The starting design is a nanobody against a cyanobacterial acyl carrier protein.

Target: MDTQNILKTYISQTLLNDRQLVEIDDDLLGESIIDSMGVMQLVAFVEMTFNCKVPQSDITITNFRTIKAIDTYLSNRSL

Starting nanobody: QVKLQESGGGLVQPGESLTLSCAVSVRISSFSIMGWYRQAPGKQREMVASISSGGGTNYLDSVKGRFTVSRDNTKNTVKLQMNSLKPEDTAIYYCNAFRLDVDGYEDYWGQGTQVTVSS

Residues are numbered sequentially along each chain, not by an antibody scheme. The binder's CDR3 lies across a hydrophobic patch formed by the target's Leu29, Val39, Met40, Ile59, Ile61 and Phe64. CDR1, CDR2 and the framework meet the target's loop and helix from Leu29 to Met37. Every structure and binding effect here comes from computation, not measurement. Each design alters the baseline, the best sequence so far.

The first replacement is L100F, in CDR3, where the leucine rests against target Leu29, Ile59, Thr60, Ile61 and Phe64. Swapping it in is predicted to leave a much weaker binder. The variant cannot be placed reliably, but a rigid ring is plausibly too bulky for this hollow.

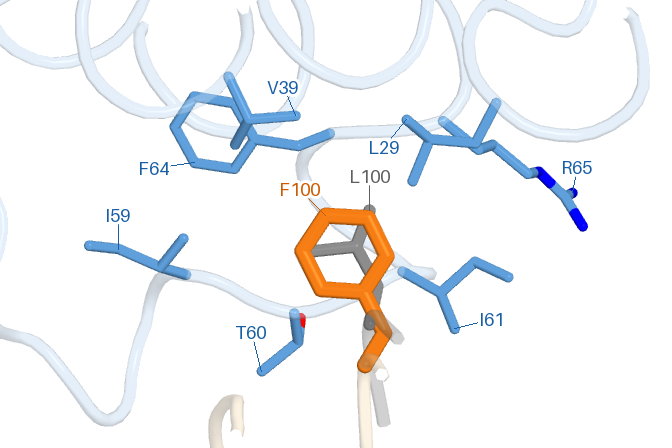
L100F beside target Leu29, Ile61 and Phe64, with the old side chain gray, the new one orange and the target blue. Each close-up shows one of several predicted models, with close polar atoms joined by dashes; the text follows the consensus of the predictions, so the two can differ.

S52Q changes a CDR2 serine that hydrogen-bonds to the backbone of target Gly30 and touches target Ser32. Relative to the baseline, it is predicted to bind far worse. No dependable pose emerges; glutamine may be too long for such a close approach.

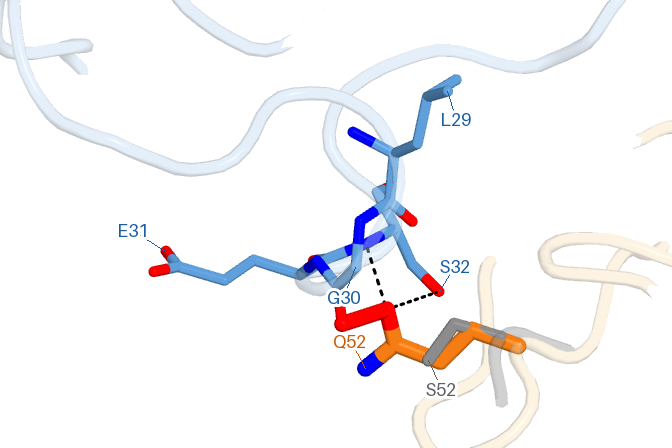
S52Q beside target Gly30 and Ser32.

T57N alters a CDR2 threonine that only grazes target Ser32. Its predicted affinity comes out about even with the baseline, which stays unchanged. Asparagine makes the same glancing contact, so little seems to depend on the difference.

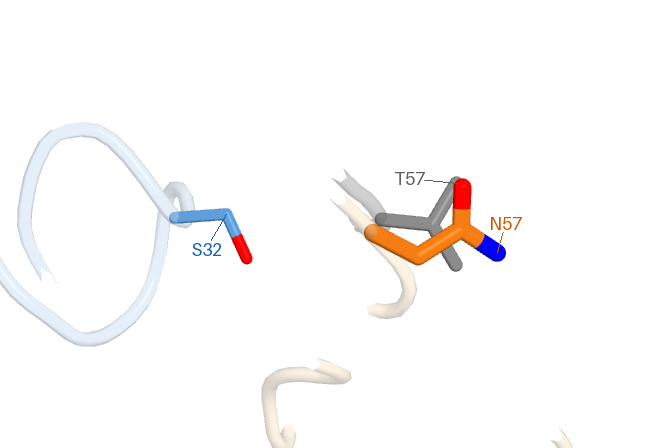
T57N beside target Ser32.

N96S shortens a CDR3 asparagine that just brushes target Ser36. Predicted binding goes down sharply. There is no trustworthy pose, and so slight a contact does not explain the loss. The asparagine might support the loop's shape.

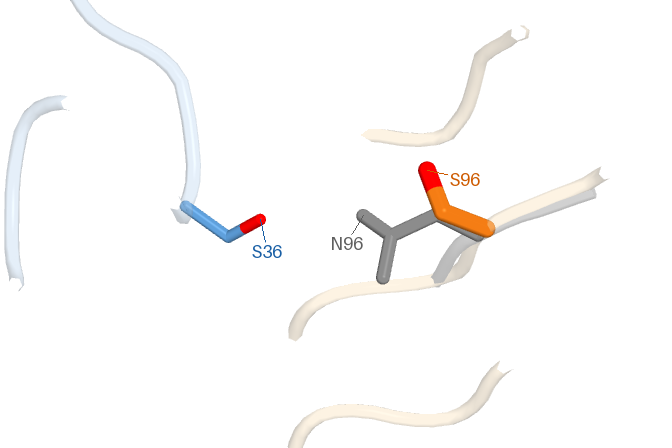
N96S beside target Ser36.

S32D puts a negative charge in CDR1, where the binder's serine lies against target Leu29. Swapping it in is expected to give a stronger binder, and it becomes the baseline. Asp32 keeps that contact and forms a salt bridge with target Arg65, which likely outweighs binder Ile33 losing touch with Leu29.

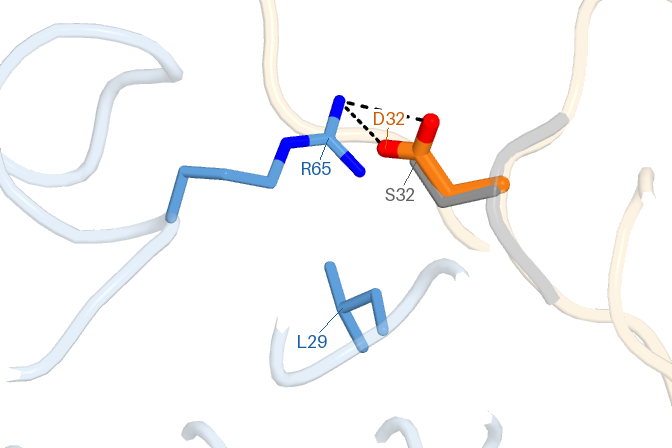
S32D beside target Leu29 and Arg65.

N58R lengthens a CDR2 residue that hydrogen-bonds to the backbone of target Ser32. Relative to the baseline, it is predicted to bind better, so S32D/N58R is carried forward. Arginine retains that bond and adds one to target Gln20, suggesting that reach and hydrogen-bond donors both help.

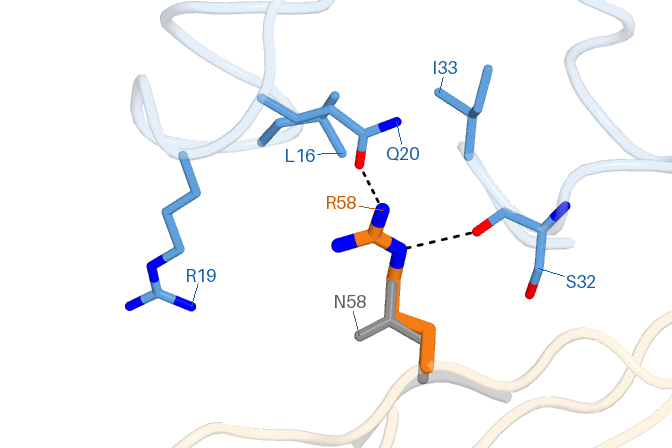
N58R beside target Gln20 and Ser32.

F98W enlarges the CDR3 ring that sits against target Leu29, Ser36, Val39 and Met40. Its predicted affinity comes out far behind. The binder finds no convincing placement, perhaps because tryptophan overfills the space.

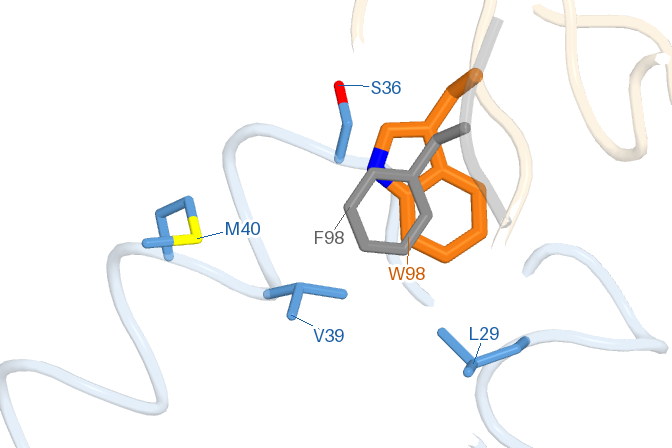
F98W beside target Leu29, Ser36, Val39 and Met40.

R58I removes the arginine's hydrogen bonds to target Gln20 and the Ser32 backbone. Modelled binding goes down. Isoleucine leans on target Ser32 and Ile34, while binder Ser50 loses its bond to that serine. Gains elsewhere, including a bond from binder Tyr37 to target Ser36, apparently cannot compensate.

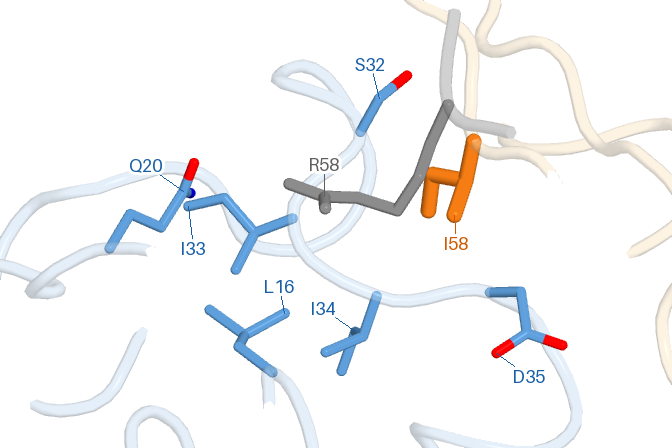
R58I beside target Gln20, Ser32 and Ile34.

R58Y trades the same arginine, bonded to target Gln20 and Ser32, for an aromatic ring. The swap is predicted to leave a far weaker binder. Tyrosine touches and hydrogen-bonds to target Arg19, but binder Ser50 and Asp107 lose their bonds to target Ser32 and Ser36. Although other bonds form, the ring may shift the binder unfavorably.

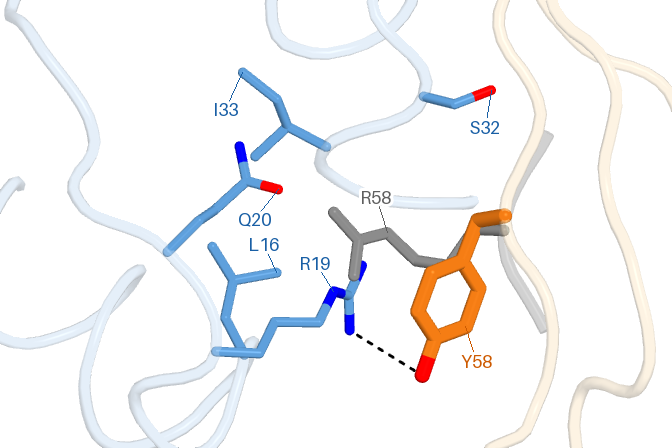
R58Y beside target Arg19, Gln20 and Ser32.

F98N puts a small amide in place of the ring touching target Leu29, Ser36, Val39 and Met40. Relative to the baseline, it is expected to bind much worse. Its pose is uncertain, but a short polar group should cover this greasy surface poorly.

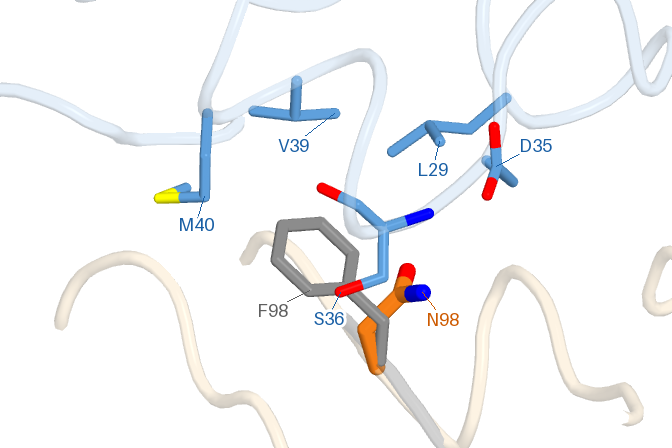
F98N laid onto the earlier design's pose, beside target Leu29, Val39 and Met40.

D32S restores the binder's original serine; in this baseline's model, the aspartate touches only target Leu29. The predicted affinity comes out behind. Serine keeps that contact and binder Ile33 regains its own with Leu29, so the contacts do not explain the drop. Attraction to target Arg65 may matter even without a close salt bridge.

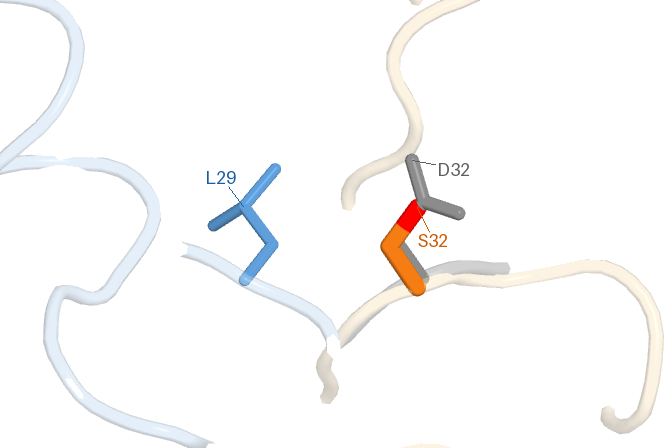
D32S beside target Leu29.

D107Y replaces a CDR3 aspartate that hydrogen-bonds to target Ser36. Computed binding falls steeply. Tyrosine lies against Ser36 and Met40 without that bond, and binder Ile33, Ser50 and Ser52 lose contacts with the target's Gly30–Ser32 loop. The extra bulk may pry the partners apart.

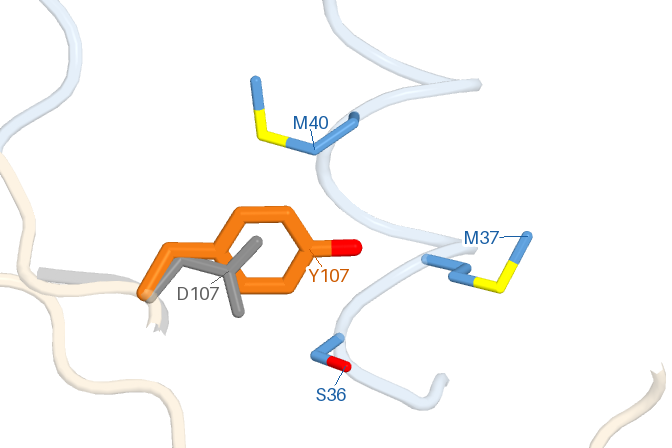
D107Y beside target Ser36 and Met40.

G56A adds a methyl group to a CDR2 glycine that now only skims target Ser32. Swapping it in is predicted to strengthen binding, and it joins the baseline. Alanine nestles against target Glu31, while binder Arg58 gains contact with target Leu16 and a salt bridge to Asp35. A small resettling of CDR2 may be responsible, though it brings binder Lys64 near the like charge of target Arg19.

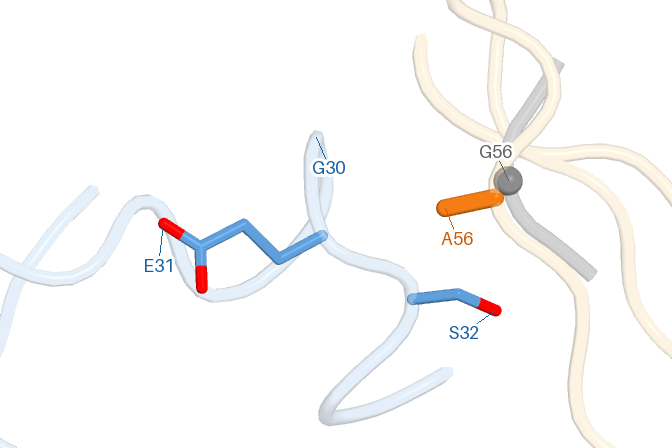
G56A beside target Glu31 and Ser32.

R58T shortens the arginine, which now touches target Leu16, pairs with Asp35, bonds to the Ser32 backbone and sits near Arg19. Relative to the baseline, it is predicted to bind worse. Threonine hydrogen-bonds to target Ser32 but reaches neither Leu16 nor Asp35, and binder Tyr37 loses its bond to the Met37 backbone. Relieving the repulsion from Arg19 seems not to repay these losses.

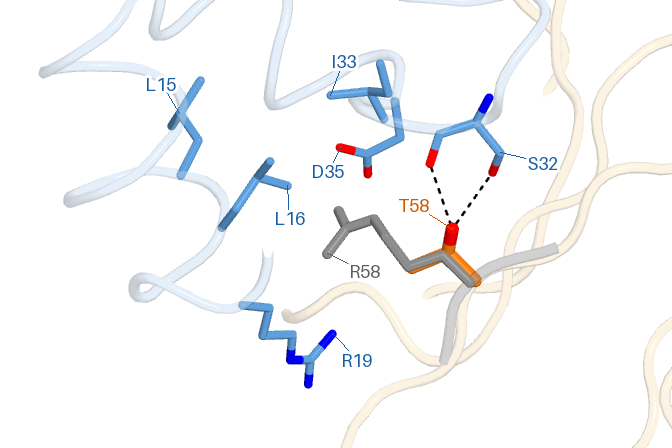
R58T beside target Leu16, Arg19, Ser32 and Asp35.

R58N returns the original asparagine in place of the arginine that spans target Leu16, Ser32 and Asp35. Its predicted affinity comes out behind. Only the bond to the Ser32 backbone survives, which again points to the value of arginine's length and charge.

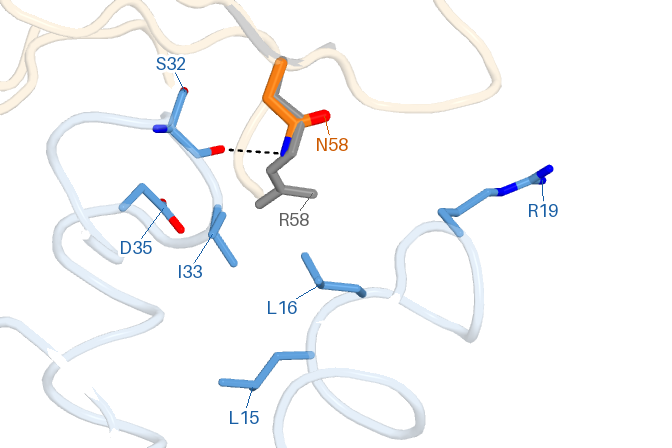
R58N beside target Leu16, Ser32 and Asp35.

F98Y adds a hydroxyl to the ring seated on target Leu29, Ser36, Val39 and Met40. Predicted binding goes far down. Tyrosine loses Met40 while keeping the others, and burying its hydroxyl without a partner is probably costly.

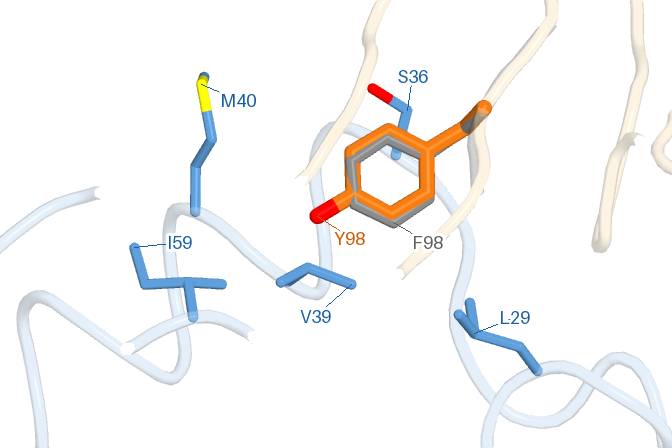
F98Y beside target Leu29, Ser36, Val39 and Met40.

F98L puts a smaller hydrophobic side chain on that same Leu29, Ser36, Val39 and Met40 patch of the target. The swap is expected to leave a much weaker binder. Leucine reaches only Ser36 and Val39, and binder Leu100 loses target Ile59 and Phe64, though binder Ile33 picks up Leu29. Hydrophobicity alone seems insufficient without the ring's shape.

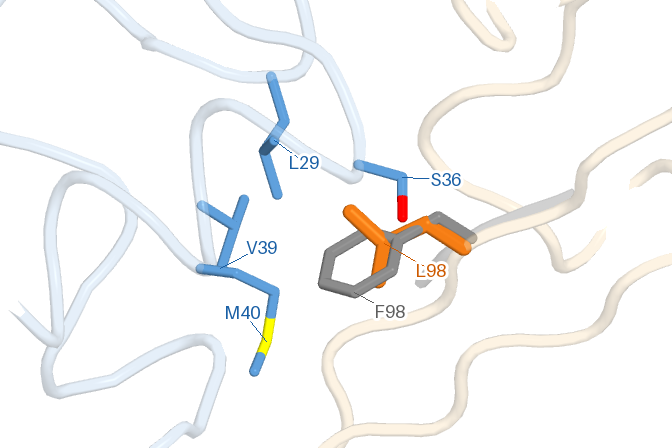
F98L beside target Leu29, Ser36, Val39 and Met40.

F98N returns, now with Ala56 present, again removing the ring from target Leu29, Ser36, Val39 and Met40. Relative to the baseline, it is predicted to bind far worse. The nanobody docks differently, with Asn98 hydrogen-bonded to target Thr9, suggesting that phenylalanine helps anchor the original pose.

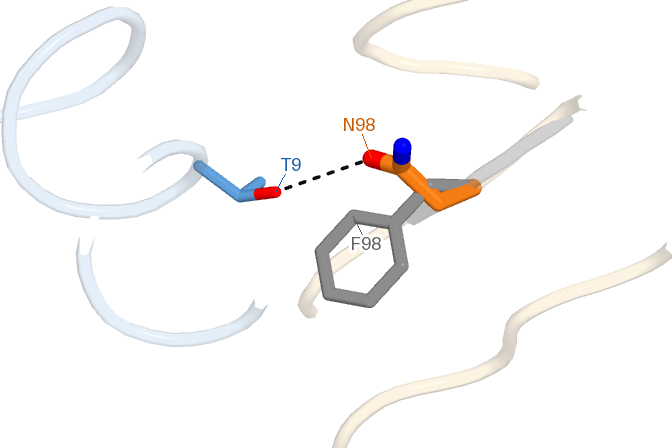
F98N beside target Thr9, with the old binder laid onto the new pose.

The best design overall is S32D/G56A/N58R, which has a confidently modelled interface and is predicted to bind far better than the start.

Final nanobody: QVKLQESGGGLVQPGESLTLSCAVSVRISSFDIMGWYRQAPGKQREMVASISSGGATRYLDSVKGRFTVSRDNTKNTVKLQMNSLKPEDTAIYYCNAFRLDVDGYEDYWGQGTQVTVSS

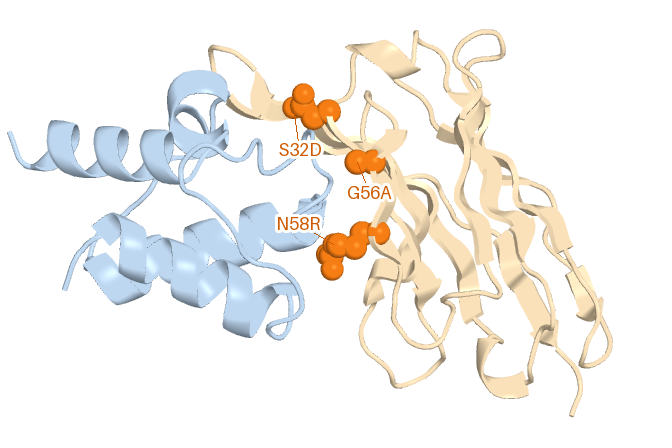
The final complex, with the target pale blue, the binder pale orange and the changed side chains as orange spheres.

The predictions favor a closely fitted hydrophobic core: binder Phe98 over target Leu29, Val39 and Met40, and Leu100 beside target Ile61 and Phe64. Larger, smaller and more polar substitutes at 98 all fare badly, as does a ring at 100. Binder Asp101 and Tyr105 add backbone bonds to target Ile61 and Ile59, and Tyr37 bonds to target Asp35, though these positions are untested.

Around that core, the predictions favor complementary charges and compact side chains on the binder: Asp32 facing target Arg65, a long, positive Arg58 reaching Asp35, and Ala56 against Glu31. They also favor keeping Ser52 and Asp107 for their hydrogen bonds, and Asn96 despite its faint contact. Extra bulk at 52 or 107, and short or aromatic side chains at 58, are the changes to avoid there.